The target was a UPF0033 domain-containing protein from Microbulbifer.

Target sequence: MTNSSGPATADIPAAGLRADVTVDARRLPCPQPLLLMRRALRQQAAGTVVEVLATDSGSWRDFHSFAQLSGTQLLRAEQRQDHYCYWLRASE

Starting minibinder sequence: NLVFELVKAIDASKTPQEALKIGHDFLLAAPGDVEIRRNGRRAMAEKYPDDPELIENFEELAEALQ

The two are predicted to dock like this:
């Protein structure tokens, strides 16, 4: 049975990722979403999955570059109709 | 010289938020560069001496890339 939910506000992707914590950074200019994400991750036990919502398109480069350069695990990045969603795993 | 460009761009910025964005862009362009971090912090403190949160945010972004 397909889920016929409607519009652009789709949340968690069908890939089965489950967020333990959600950070809403929509309508914040870069690099604020990244700062909020880092602060949330530091508060979490290793292995916790944090979901971040952002609208500034610069967040795409920011989150991918940050994960690559810092070693922070970016599990998935998704561009939706009206926002971006990023899932990151807290490390030790 | 990337340090010169960084300092010039921060000096030309109009708000602390703009300076933070500029600093972050340079940190990403030269990850781990001590001179970018040191000079960015110094330029921000000189341009926006009444905004200690700017320095705290910049240092946090830089720490994450160490």
């Amino acid at each position: 049975m397909t889920n016929s939910s409607g519009p652009a506000t789709a949340d968690i992707p069908a890939a089965g990722l489950r967020a333990d914590v959600t950070v809403d950074a929509r309508r914040l200019p870069c690099p604020q979403p990244l700062l909020l994400m880092r602060r949330a991750l530091r508060q979490q036990a290793a292995g916790t999955v944090v979901e971040v919502l952002a609208t500034d398109s610069g967040s795409w480069r920011d989150f991918h570059s940050f994960a690559q350069l810092s070693g922070t695990q970016l599990l998935r990045a998704e561009q939706r109709q009206d926002h971006y969603c990023y899932w990151l795993r807290a490390s030790e | 010289n990337l340090v010169f460009e960084l300092v010039k761009a921060i000096d030309a910025s109009k708000t602390p938020q703009e300076a933070l964005k500029i600093g972050h862009d340079f940190l990403l362009a030269a990850p781990g560069d001590v001179e970018i971090r040191r000079n960015g912090r110094r330029a921000m403190a000189e341009k926006y001496p009444d905004d200690p949160e700017l320095i705290e945010n910049f240092e946090e972004l830089a720490e994450a890339l160490q």

All structures and outcomes here were predicted by a model rather than measured, and real binding may differ.

## Round 1: positions 28 and 60

The binder was changed from L to Y at position 28 and from E to Q at position 60. L28 had rested against target R61, while E60 had touched target L35 and formed salt bridges with R38, R39 and R42. The predicted consequence was greatly weakened binding.

The variant could not be placed reliably on the target. Removing a negative charge beside a cluster of arginines was a plausible cause, although the tyrosine may have contributed. The starting sequence remained the working design.

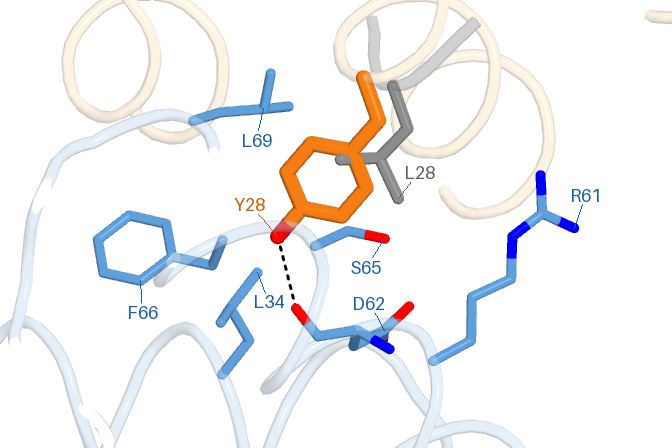
L to Y at position 28, with the old side chain gray, the new one orange and target residues, including R61, S65 and L69, blue. These views use one predicted model apiece and draw its polar contacts as dashes; the text counts only contacts that most of the models share.

## Round 2: positions 24, 31 and 60

The swaps were H to Q at position 24, P to F at position 31 and E to V at position 60. H24 had touched target P31 and D62, the binder's loop residue P31 had met target L69, and E60 had paired with the arginine cluster. Computed affinity moved sharply downward.

Q24 touched target P31 and L34 and hydrogen-bonded to D62, and F31 still met L69. V60 lay against the target without salt bridges, again suggesting that the charge mattered. Binder Q17 also lost its contacts.

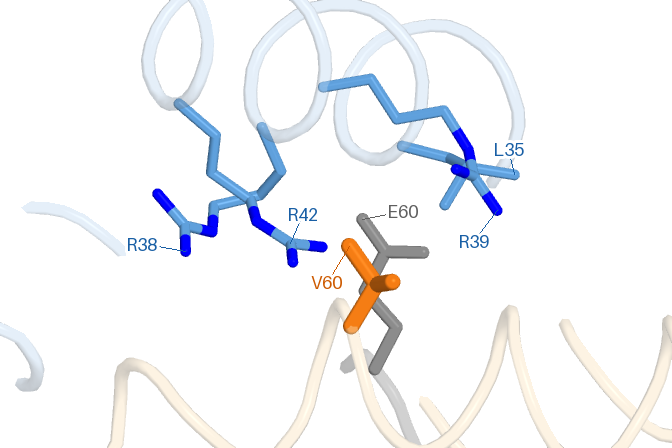
E to V at position 60, with target L35, R38, R39 and R42.

## Round 3: positions 17, 60 and 61

This round combined Q to F at position 17, E to I at position 60 and L to R at position 61. Q17 had touched target P29 and hydrogen-bonded to Q32 and the C30 backbone. Next to the salt-bridging E60, binder L61 had covered target P31 and L35. Judged against the working design, the modelled hold was far looser.

No dependable pose emerged. Any of the swaps could have been responsible, since they removed hydrogen-bonding groups, deleted a negative charge and put a positive one at a nonpolar contact.

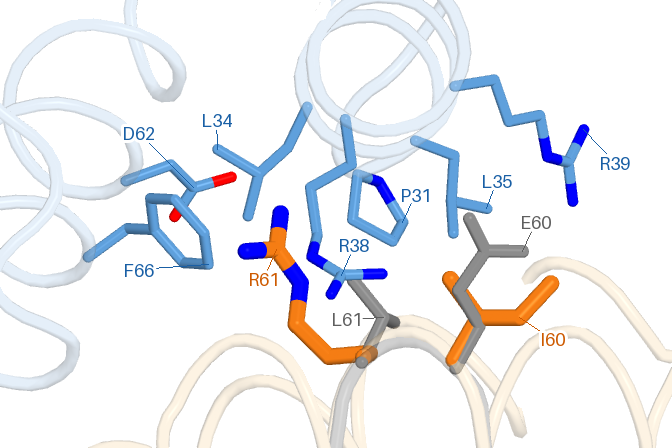
E to I at position 60 and L to R at position 61, overlaid on the earlier pose, with target P31, L35, R38 and R39.

## Round 4: positions 25 and 64

The swaps were D to E at position 25, which had formed a salt bridge with target R61, and A to S at position 64, which had touched target R38 and F66. The variant was predicted to bind less avidly than the working design.

Both new residues kept those partners, but binder K21 lost contact with target C30 and P31. A hydroxyl may have suited the F66 ring poorly, though the contacts gave no clear explanation.

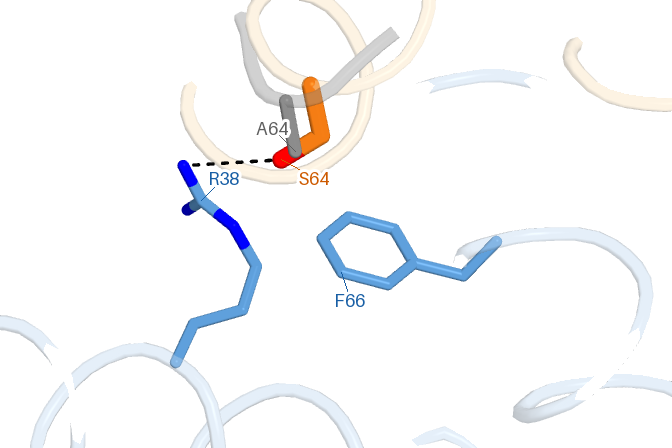
A to S at position 64, with target R38 and F66.

## Round 5: positions 17 and 24

Q to H at position 17 accompanied H to Y at position 24. Q17 had engaged target P29, C30 and Q32, and H24 had lain against P31 and D62. Incorporating the pair was expected to reduce affinity greatly.

H17 kept the backbone hydrogen bond but lost the one to Q32. Y24 touched target P31, L34 and F66, and binder D25 lost its salt bridge. The bulkier rings may have disturbed the polar contacts along the binder's second helix.

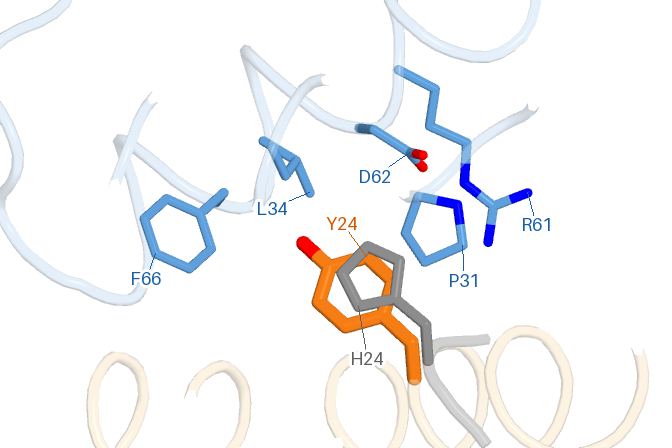
H to Y at position 24, with target P31, L34, D62 and F66.

## Round 6: positions 17, 53 and 57

The swaps were Q to N at position 17, E to Q at position 53 and N to D at position 57. Q17 had engaged target P29, C30 and Q32, E53 had no steady partner, and N57 had touched target L35 and hydrogen-bonded to R39. Predicted engagement of the target intensified.

N17 gave up P29 but kept both hydrogen bonds, and Q53 grazed R39. D57 stayed against L35 and formed a salt bridge with R39. That charge pairing was a plausible source of the gain, although no swap was tested alone. All three entered the working design.

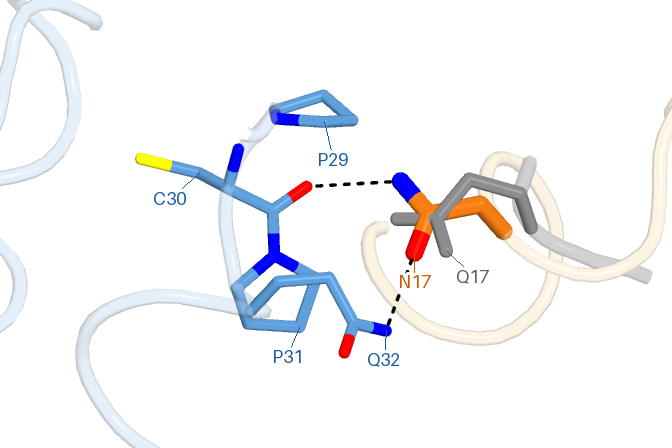
Q to N at position 17, with target P29, C30, P31 and Q32.

## Round 7: positions 25, 61 and 65

The binder received D to V at position 25, L to K at position 61 and L to Y at position 65. D25 had paired with target R61, L61 had covered target P31 and L35, and L65 had covered F66 and L69. The computed consequence was weakened binding.

The binder adopted a different pose. V25 lay against target L34, D62, S65 and F66, while Y65 touched L35 and made a backbone hydrogen bond with R38. K61 had no steady contact. Losing both leucines probably undermined the original arrangement.

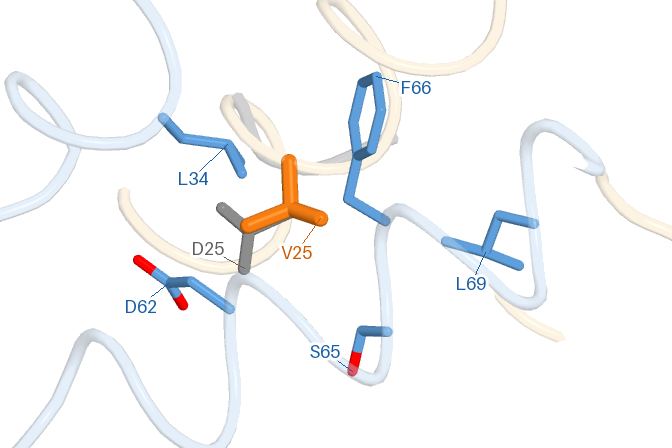
D to V at position 25, with the old binder overlaid on the new pose beside target L34, D62, S65 and F66.

## Round 8: positions 20, 28 and 60

The swaps were L to Q at position 20, L to A at position 28 and E to A at position 60. In the working design, L20 touched target P31, L28 touched S65, and E60 met L35 and paired with R39 and R42. Under these swaps, predicted affinity fell steeply.

The model found no convincing placement. Stripping away nonpolar surface and an acidic anchor together may have left too little to orient the binder.

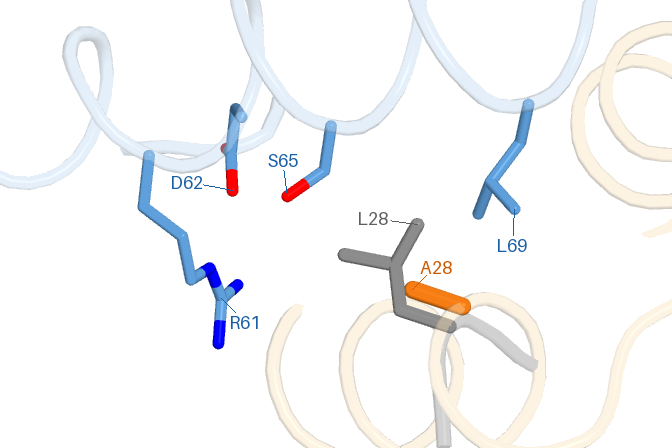
L to A at position 28, overlaid on the earlier pose, with target R61, D62, S65 and L69.

## Round 9: positions 28, 60 and 65

This round joined L to Y at position 28, E to R at position 60 and L to V at position 65. L28 had met target S65, E60 the arginine cluster, and L65 target F66 and L69. Compared with the working design, the predicted hold was much looser.

Y28 reached target S65 and L69, while V65 kept only L69. R60 made a backbone hydrogen bond with target R38 but sat close to the equally positive R42, and binder D57 lost its salt bridge. Charge repulsion was a likely contributor.

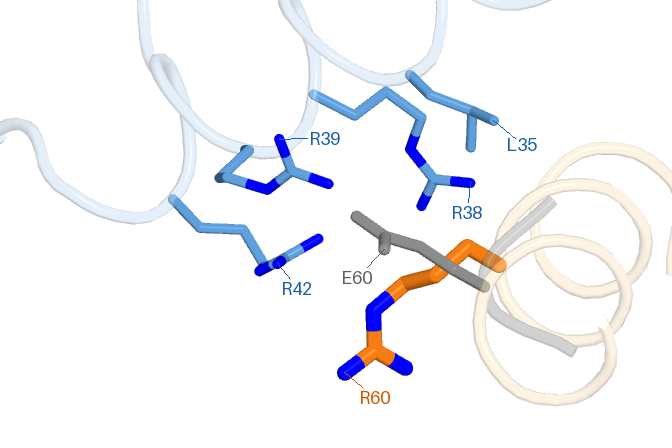
E to R at position 60, with target L35, R38, R39 and R42.

## Round 10: positions 21 and 24

The swaps were K to R at position 21 and H to L at position 24. K21 had touched target C30 near the positive R61, and H24 had contacted P31, L34 and D62. The variant was expected to bind more avidly than the working design.

R21 lay against target P31 and formed a salt bridge with D62, while L24 covered P31 and L34. Binder L28 and L65 gained target L69 and S70, respectively. The pair seemed to divide the work well, with arginine serving the acid and leucine the nonpolar surface. Both were carried forward.

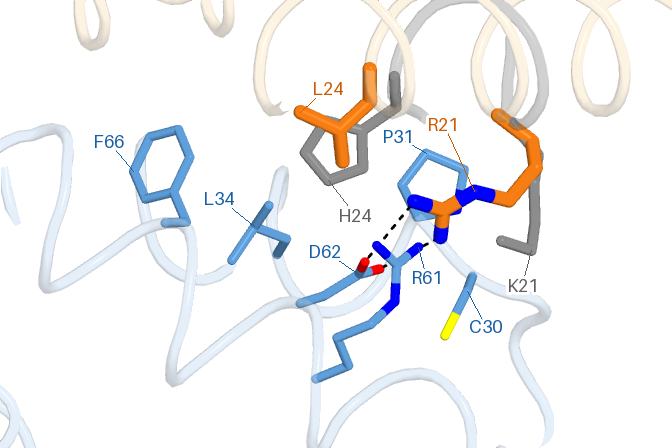
K to R at position 21 and H to L at position 24, with target P31, L34, R61 and D62.

## Round 11: positions 21 and 61

R to L at position 21 came with L to E at position 61. R21 had engaged target P31 and D62, and binder L61 had nestled among target L34, L35 and F66. Incorporating these swaps greatly reduced computed affinity.

No reliable pose was found. Leucine could not replace the salt bridge, and burying glutamate in a hydrophobic patch was probably costly.

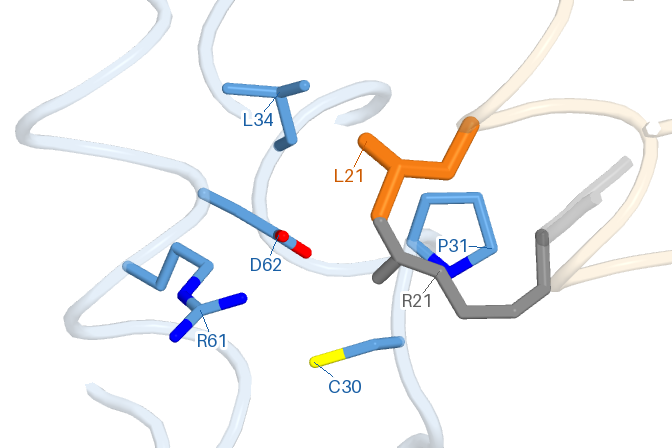
R to L at position 21, with target C30, P31, R61 and D62.

## Round 12: positions 17 and 57

The swaps N to Q at position 17 and D to N at position 57 restored two starting residues. N17 had hydrogen-bonded to target C30 and Q32, and D57 had touched L35 and paired with R39. Modelled engagement waned.

Q17 kept both hydrogen bonds and regained target P29, but N57 offered R39 a hydrogen bond in place of a salt bridge. Binder E60 also lost its contact with L35 and its bridge to R38. Because Q53 was still present, the result supported a role for N17, D57 or both in the earlier gain.

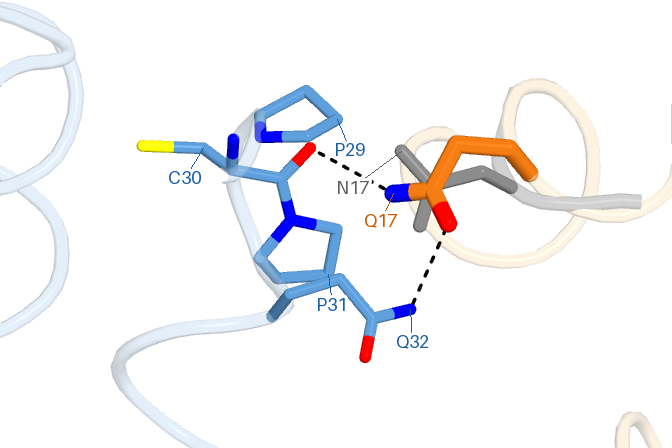
N to Q at position 17, with target P29, C30, P31 and Q32.

## Round 13: positions 11, 20 and 21

The swaps were D to F at position 11, L to F at position 20 and R to E at position 21. D11 had no steady partner, L20 and R21 had touched target P31, and R21 had paired with D62. The predicted consequence was much weaker binding.

F11 stayed off the target and F20 still met P31, but E21 only brushed C30 and P31. Replacing the partner of target D62 with another acid was a likely cause, perhaps compounded by the bulk of F20.

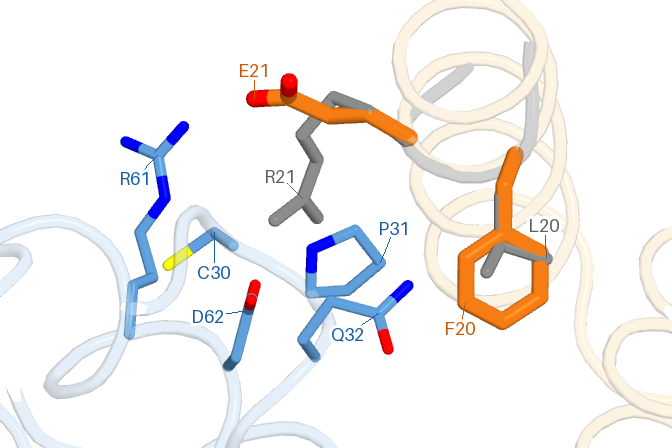
R to E at position 21 and L to F at position 20, with target C30, P31 and D62.

## Round 14: positions 6 and 11

L to M at position 6 and D to E at position 11 altered the binder's first helix, where neither residue had steadily touched the target. Predicted affinity scarcely moved.

Neither new side chain found a partner, as suited conservative swaps outside the interface, although binder E60 lost contact with target L35. The working design was left unchanged.

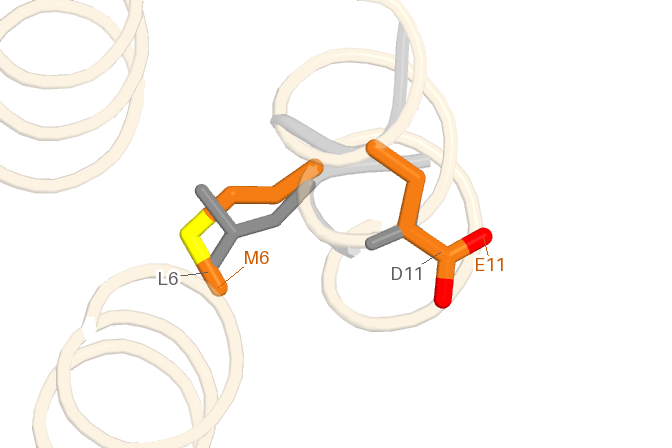
L to M at position 6 and D to E at position 11, with no target residue near enough to draw.

## Round 15: positions 53, 64 and 65

The swaps were Q to V at position 53, A to M at position 64 and L to F at position 65. Q53 had grazed target R39, A64 had touched R38 and F66, and L65 had covered F66, L69 and S70. Judged against the working design, the computed hold was looser.

M64 added target L34 and L35, but F65 lost S70 and V53 had no steady contact. Binder L24 lost target P31, and E60 its bridge to R38. Extra bulk at the end of the fourth helix may have displaced useful contacts elsewhere.

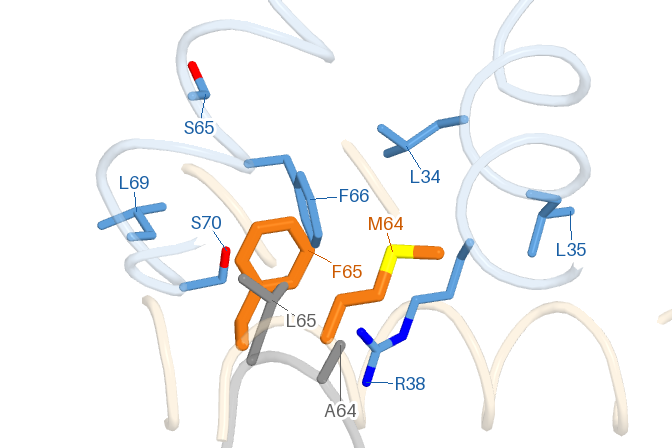
A to M at position 64 and L to F at position 65, with target L34, L35, R38, F66 and L69.

## Round 16: positions 11, 20 and 28

This round combined D to E at position 11, L to A at position 20 and L to M at position 28. D11 had no steady partner, L20 had touched target P31, and L28 had spanned S65, F66 and L69. The variant was predicted to bind more avidly than the working design.

A20 and M28 kept the same partners, and E11 had none. Binder N17 and Q53 settled against target Q32 and R39, respectively, while L24, E60 and A64 shed some packing. The contacts did not clearly explain the gain, but a small alanine and a flexible methionine may have eased the fit. All three swaps joined the working design.

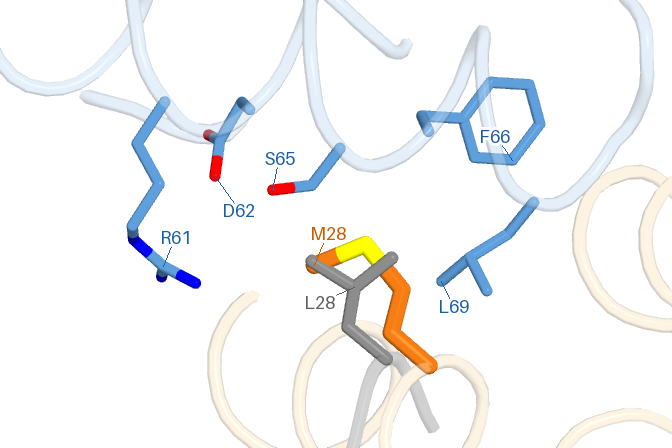
L to M at position 28, with target S65, F66 and L69.

## Round 17: positions 17, 20 and 21

The swaps were N to Q at position 17, A to L at position 20 and R to K at position 21. N17 had hydrogen-bonded to target C30 and Q32, A20 and R21 had touched P31, and R21 had paired with D62. Restoring these starting residues was expected to reduce affinity.

L20 reached target P31 and L35, and K21 touched C30 and kept the salt bridge. Q17, however, merely brushed P31 and Q32, without hydrogen bonds. The larger residues at positions 17 and 20 may have fitted this target loop less well.

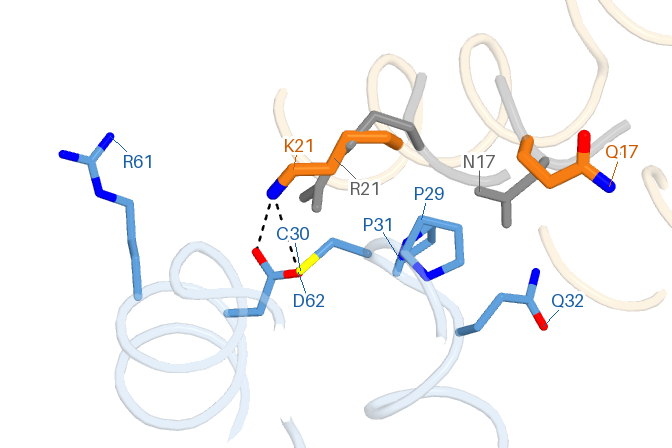
R to K at position 21 and N to Q at position 17, with target C30, P31, Q32 and D62.

## Round 18: positions 17, 21 and 28

N to Q at position 17 and R to K at position 21 were combined with M to F at position 28. N17 had engaged target C30 and Q32, R21 had met P31 and D62, and M28 had spanned S65, F66 and L69. Predicted engagement waned.

F28 added target D62, but Q17 lacked the hydrogen bond to Q32 and K21 made no salt bridge. Since this round and the previous one shared Q17 and K21, that pair was the likelier source of the decline.

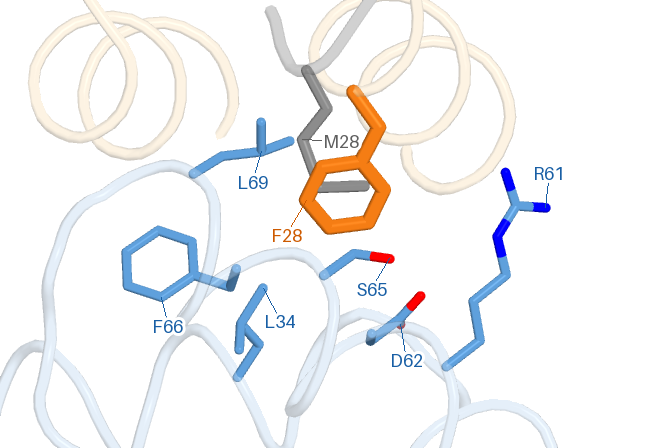
M to F at position 28, with target D62, S65, F66 and L69.

## The resulting design

The best design was that of round 16, predicted to bind far better than the start. It carried E11, N17, A20, R21, L24, M28, Q53 and D57, and its interface was modelled with confidence.

Final sequence: NLVFELVKAIEASKTPNEAARIGLDFLMAAPGDVEIRRNGRRAMAEKYPDDPQLIEDFEELAEALQ

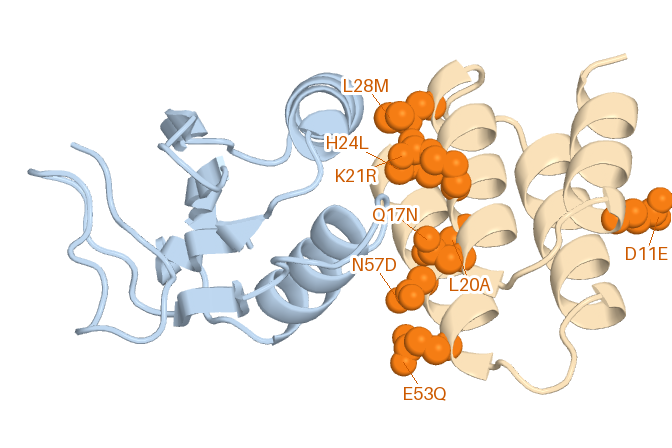
The whole final complex, with the target pale blue, the binder pale orange and side chains that differ from the start as orange spheres.

## What the target wanted

The predictions favored a nonpolar center with polar edges, presented by the binder's second and fourth helices. Because swaps came in groups, each positional preference remained an inference.

On the second helix, they favored a short amide at position 17 for hydrogen bonds to target Q32 and the C30 backbone, a small residue at 20 against P31, and arginine at 21 to pair with D62. Leucine at 24 and methionine at 28 suited the surface formed by target L34, F66 and L69.

On the fourth helix, they favored acids at positions 57 and 60, facing target R38, R39 and R42. Leucines at 61 and 65 and alanine at 64 gathered around target F66 and completed the nonpolar center.

The changes to avoid were loss of the acid at position 60, a charge at 61, and a neutral or acidic residue at 21, since every variant carrying one was predicted to bind less well. Aromatic swaps at the interface likewise appeared only in variants with lower predicted affinity, even when the new ring touched more of the target.